The target was the colicin-D immunity protein from Gammaproteobacteria. The site addressed by the binder, a nanobody, was a mostly helical surface with an adjoining loop. All structures and binding outcomes here were predicted by computation, and none came from an assay.

Target sequence: MSKIKLIELGKDFLNKKITADDFVSNIVLARRELYGVEEPNKDINHCGGELFIIADCYNPEPDRESYELDEAGLRNEVRATLEKFKLL

Starting nanobody: QVQLVESGGGLVQAGGSLRLSCAASGRTDGLVVMGWYRQAPGKQRELVAAIIGSHHTVYGDFVKGRFTISRGNAKNTVYLQMNSLSVEDTAVYYCAASDQYPVVTILRNPSNYQYWGQGTQVTVSS

Residues were numbered sequentially along each chain, not by an antibody scheme. At the start, binder V32 in CDR1 rested on target I53. In CDR2, S54 hydrogen-bonded to target E50 and K84, and H55 to target E77 and T81, while I52, H56 and V58 touched target C57, E77 and Y67, respectively. CDR3 reached from target F52, I53, D56 and C57 to the loop residues Y67 and E68. Each mutant was compared with its parent, the best design up to that point.

Y101W+V103N, both in CDR3, was predicted to be deleterious. Binder Y101 had lain against target F52 and I53, and the V103 backbone had hydrogen-bonded to target D56. The mutant could not be placed reliably, and neither substitution could be blamed alone.

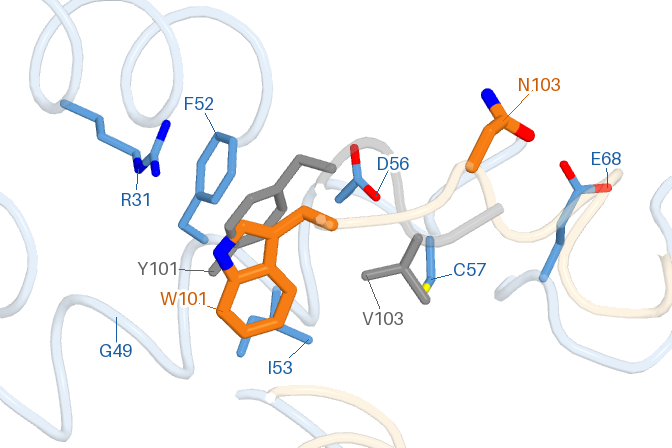
Y101W+V103N overlaid on the parent's pose near target F52, I53 and D56, with old side chains gray, new ones orange and target residues blue. Dashes in these pictures mark polar contacts in a single prediction; the description keeps to bonds found in a majority of the models.

V32W+R108K was expected to be a stronger binder and became the parent. In CDR1, tryptophan kept the contact with target I53 and added G49, whose lack of a side chain may have left room for the ring. In CDR3, lysine gave up arginine's salt bridge to target E68 and only grazed Y67. Binder H56 also gained a hydrogen bond to the target Y67 backbone, and V103 a contact with target I53. The contributions of the two substitutions could not be separated.

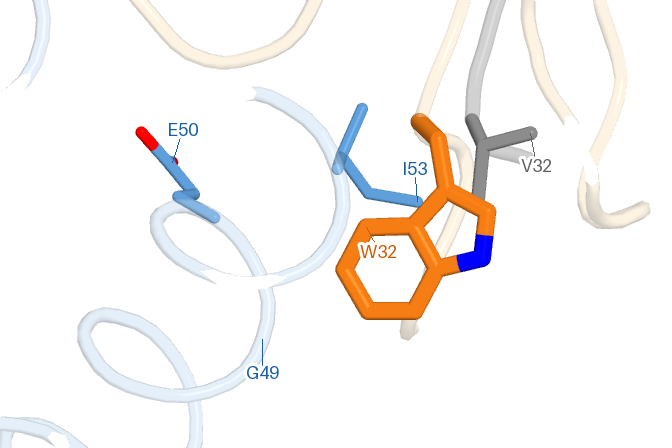
V32W beside target G49, E50 and I53.

D29E+Y101R+V103E was expected to hurt badly. Binder D29 in CDR1 had made no lasting contact, whereas Y101 had touched target R31 and I53, and V103 target I53 and C57. No dependable pose emerged. Arginine near target R31 and glutamate near target D56 may each have met a like charge.

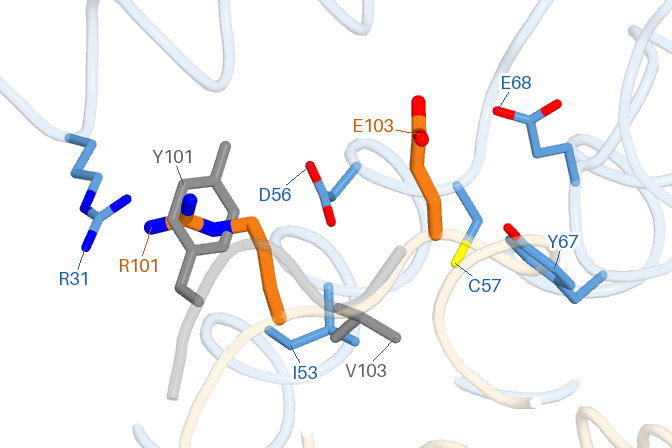
Y101R+V103E overlaid on the parent's pose near target R31, I53 and D56.

V58A+L107F was predicted to be strongly deleterious. Binder V58 in CDR2 and L107 in CDR3 had both leaned on target Y67. Shrinking one and enlarging the other plausibly spoiled the fit around that ring, though the new contacts were uncertain.

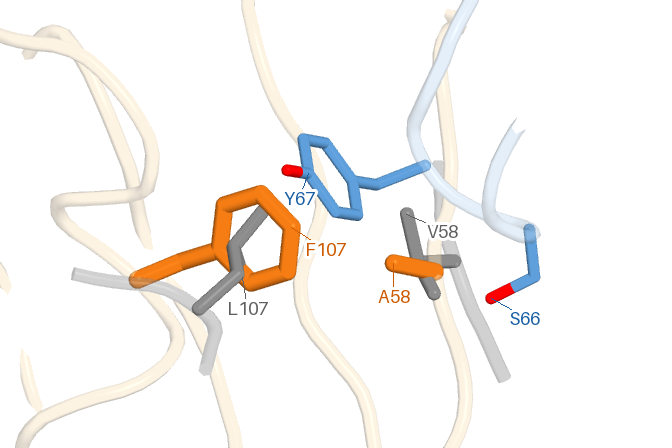
V58A+L107F by target S66 and Y67.

D29L+W32M+H56M was expected to be a weaker binder. It removed the binder's indole from target G49 and I53, along with the histidine that had touched target L69 and E77 and bonded to the Y67 backbone. A methionine side chain could not donate such a bond, but without a trustworthy pose the cause stayed open.

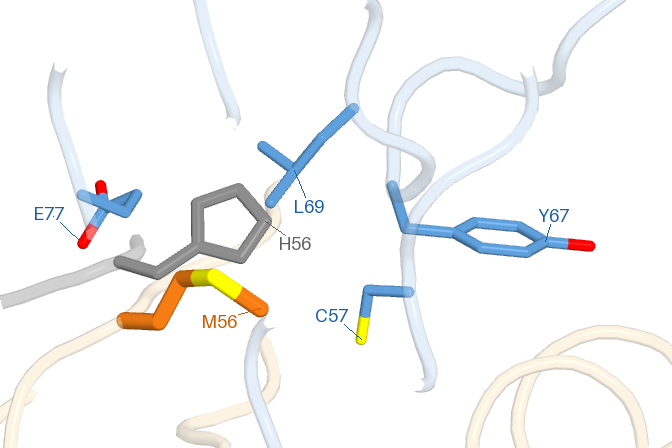
H56M among target C57, Y67, L69 and E77.

S54N+Y101Q+L107R was expected to hurt greatly. Three patches changed at once: binder S54 had bonded to target E50 and K84, Y101 had covered target R31 and I53, and L107 had met target Y67. Polar replacements for the last two may have cost nonpolar packing, although the complex was too uncertain to tell.

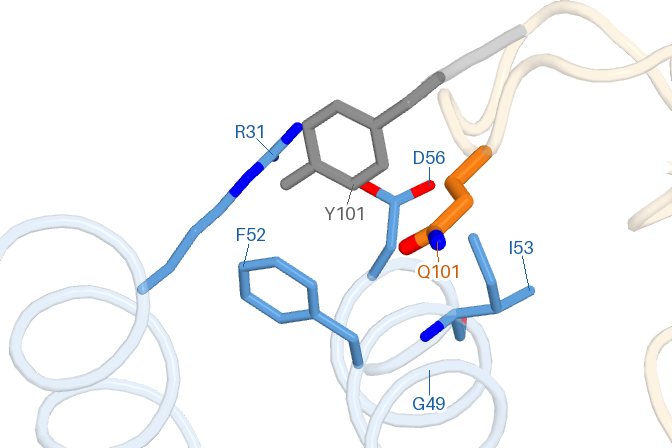
Y101Q overlaid on the parent's pose near target R31, F52 and I53.

W32L+P102K+K108I was predicted to be highly deleterious. Binder W32 had rested on target G49 and I53, while P102 and K108 had only brushed target D56 and Y67, respectively. The mutant had no convincing placement. Because proline restricts the backbone, its loss may have loosened CDR3 between two contacting residues.

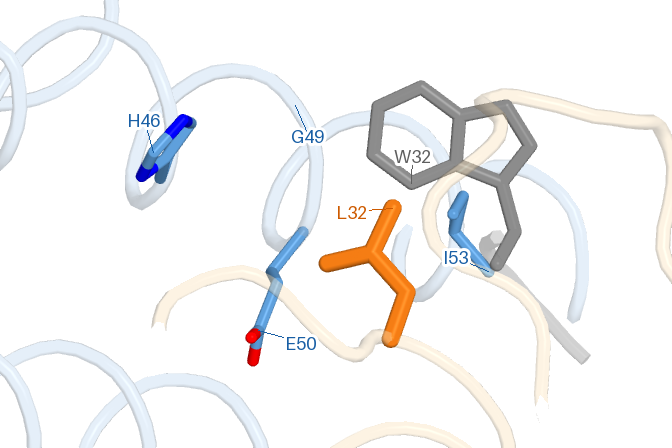
W32L near target H46, G49, E50 and I53.

H56E+Y101T was expected to be a much weaker binder. No reliable complex was obtained. Glutamate at binder position 56 may have been repelled by target E77, and threonine was probably too short to replace the ring across target R31 and I53.

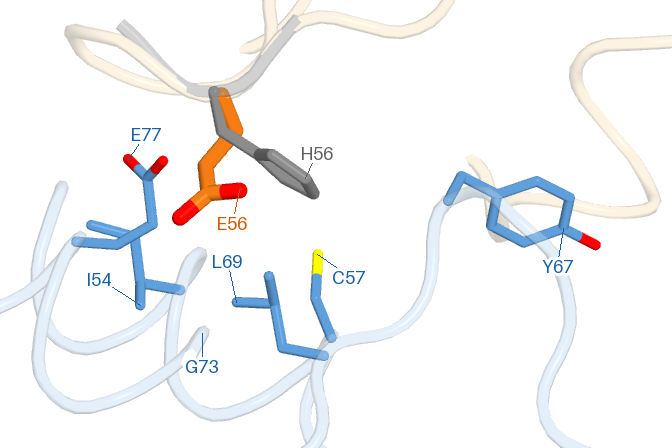
H56E overlaid on the parent's pose near target Y67, L69 and E77.

Y101N alone was predicted to be severely deleterious. The tyrosine that had spanned target R31 and I53 was gone, and the nanobody no longer settled into a credible pose. This isolated change suggested that the patch needed a broad packing surface, which a small amide could not supply.

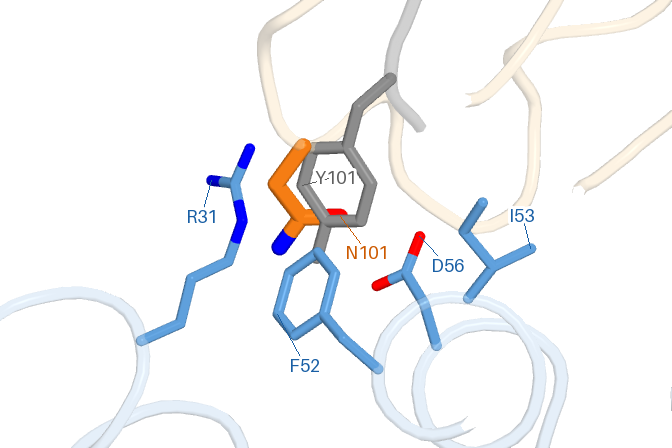
Y101N beside target R31, F52, I53 and D56.

H56R, in CDR2, was expected to help greatly and was carried forward. Arginine kept the hydrogen bond to the target Y67 backbone and the contact with L69, and traded packing against E77 for packing against Y67. Binder I52 shifted from target C57 to Y67, which V103 also reached, while S54 and H55 lost packing against target K84 and A80. A long, flexible hydrogen-bond donor seemed to suit this loop. Its charge may also have suited the acidic surroundings, though no salt bridge appeared.

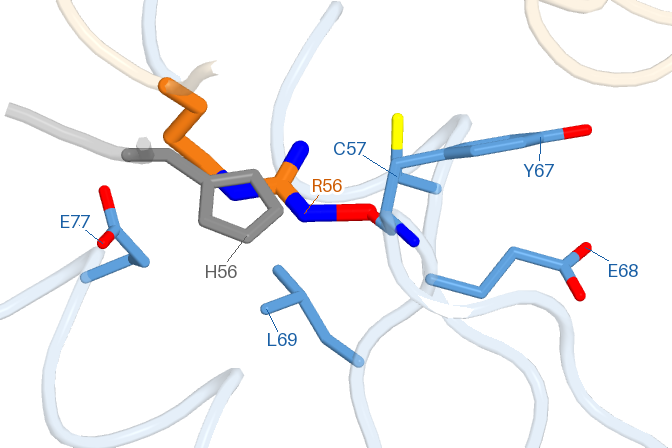
H56R among target C57, Y67, E68, L69 and E77.

W32Y+V103L was expected to hurt substantially. Binder W32 had covered target G49 and I53, and V103 had nestled among target I53, C57 and Y67 with its backbone bonded to D56. Leucine may have crowded that space, but the pose was unresolved and the tyrosine could equally have been responsible.

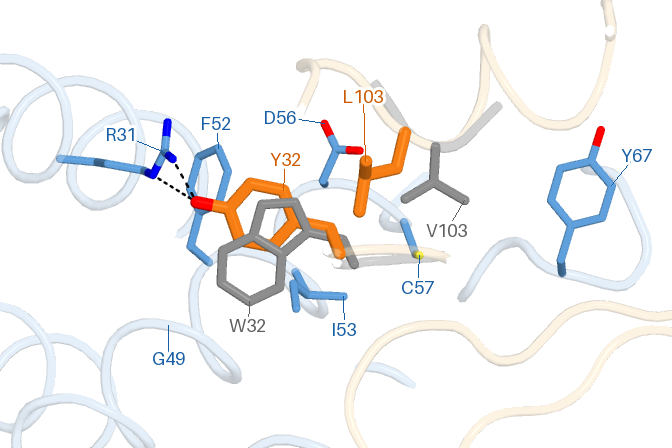
W32Y+V103L near target G49, I53, D56, C57 and Y67.

R56Y was predicted to be strongly deleterious. Tyrosine retained the bond to the target Y67 backbone and touched I54, C57, L69 and E77, while binder H55 and V104 gained contacts with target T81 and E68. However, binder positions 52, 56 and 103 all stopped packing against target Y67. That loss, or the loss of positive charge, may have outweighed the additions.

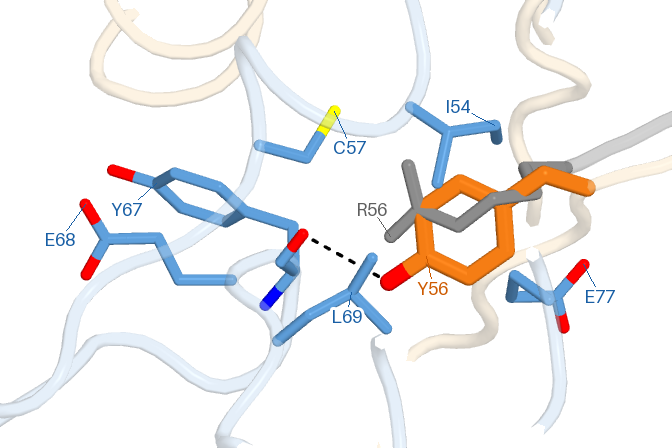
R56Y among target I54, C57, Y67, L69 and E77.

W32V+Y101F+Q114N was predicted to be beneficial and became the parent. Phenylalanine lost tyrosine's hydrogen bond to target R31, but still lay against R31 and F52 and now also met I53 and D56. The restored V32 touched only target I53, which binder V103 released, and position 114 in CDR3 made no steady contact before or after. Better seating of the ring was a plausible explanation, though no substitution was isolated.

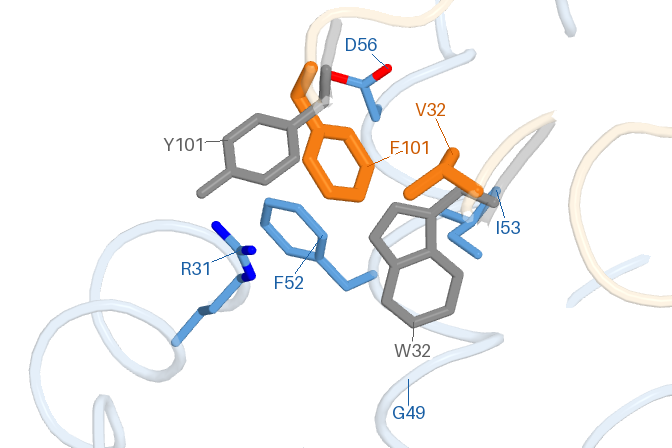
W32V+Y101F by target R31, G49, F52, I53 and D56.

L107G was expected to be a far weaker binder. Glycine removed the side chain that had rested on target Y67, and no reliable pose remained. Lost hydrophobic contact and a floppier CDR3 were both possible causes.

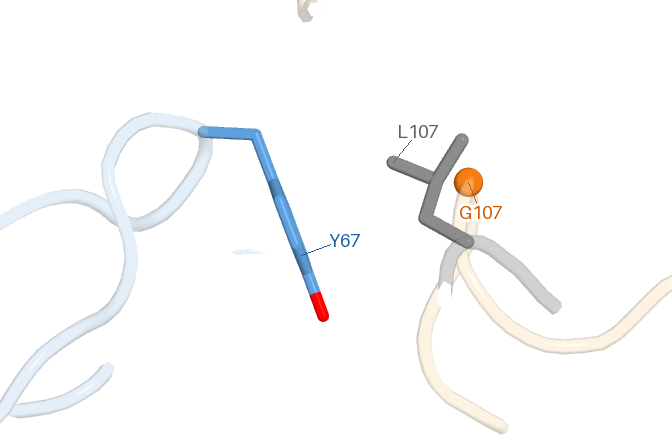
L107G beside target Y67.

I52V, in CDR2, was expected to hurt severely. Isoleucine had reached target Y67, whereas valine, one carbon smaller, only skimmed target I53 and C57. Reach apparently mattered here as well as hydrophobicity.

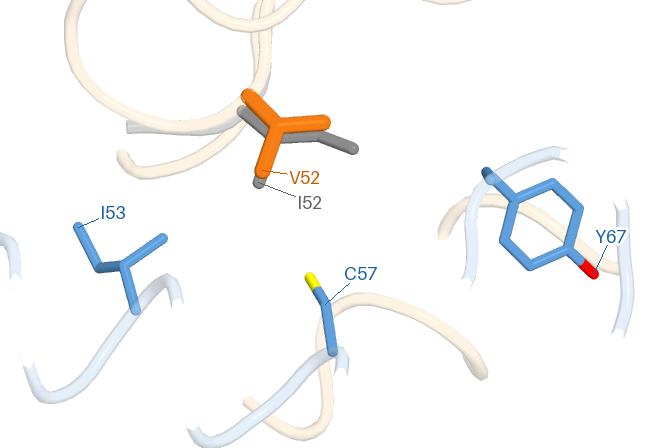
I52V near target I53, C57 and Y67.

H55R+F101Y was predicted to be deleterious. In CDR2, arginine turned the hydrogen bond to target E77 into a salt bridge. Tyrosine kept the contacts with target F52, I53 and D56 but lost R31, and binder V104 gained target E68. These mixed changes did not clearly explain the result.

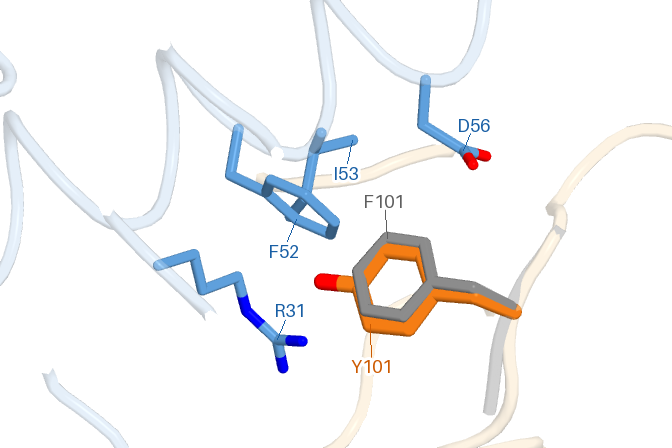
F101Y beside target R31, F52, I53 and D56.

The best design overall came from the W32V+Y101F+Q114N mutant and differed from the start by H56R+Y101F+R108K+Q114N. It was expected to be a much stronger binder than the starting nanobody, with moderate confidence in its modelled interface.

Final nanobody: QVQLVESGGGLVQAGGSLRLSCAASGRTDGLVVMGWYRQAPGKQRELVAAIIGSHRTVYGDFVKGRFTISRGNAKNTVYLQMNSLSVEDTAVYYCAASDQFPVVTILKNPSNYNYWGQGTQVTVSS

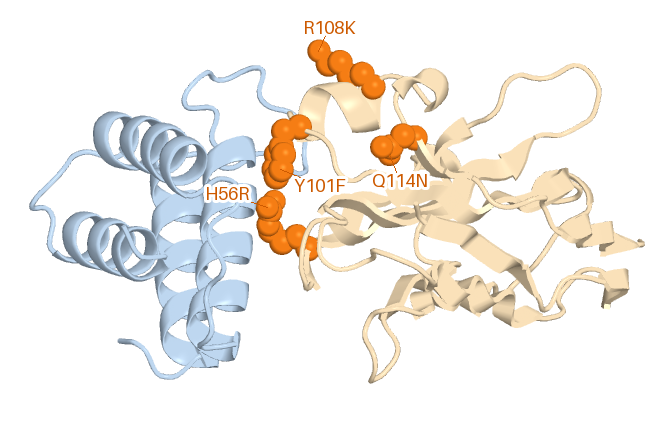
The final complex, with the target pale blue, the binder pale orange and side chains that differ from the start as orange spheres.

The predictions favored surrounding target Y67 with aliphatic side chains, supplied by binder I52, V58, V103, V104 and L107. At binder position 56 they preferred arginine to histidine or tyrosine; in the final model it bonded to the target Y67 backbone and lay along C57, L69 and E77. At position 101 they favored an aromatic ring, phenylalanine in the best design, over target R31, F52, I53 and D56, with V32 sufficient beside target I53. Hydrogen bonds from binder S54, H55 and the V103 backbone to target E50, E77 and D56 completed the interface, although those positions were never changed alone.

The clearest things to avoid were shortening I52, stripping the side chain from L107, and placing a small polar residue at 101 or tyrosine at 56. Acidic residues at 56 or 103 were also disfavored, but only in combination with other substitutions. Neither extra contacts nor a new salt bridge guaranteed stronger predicted binding.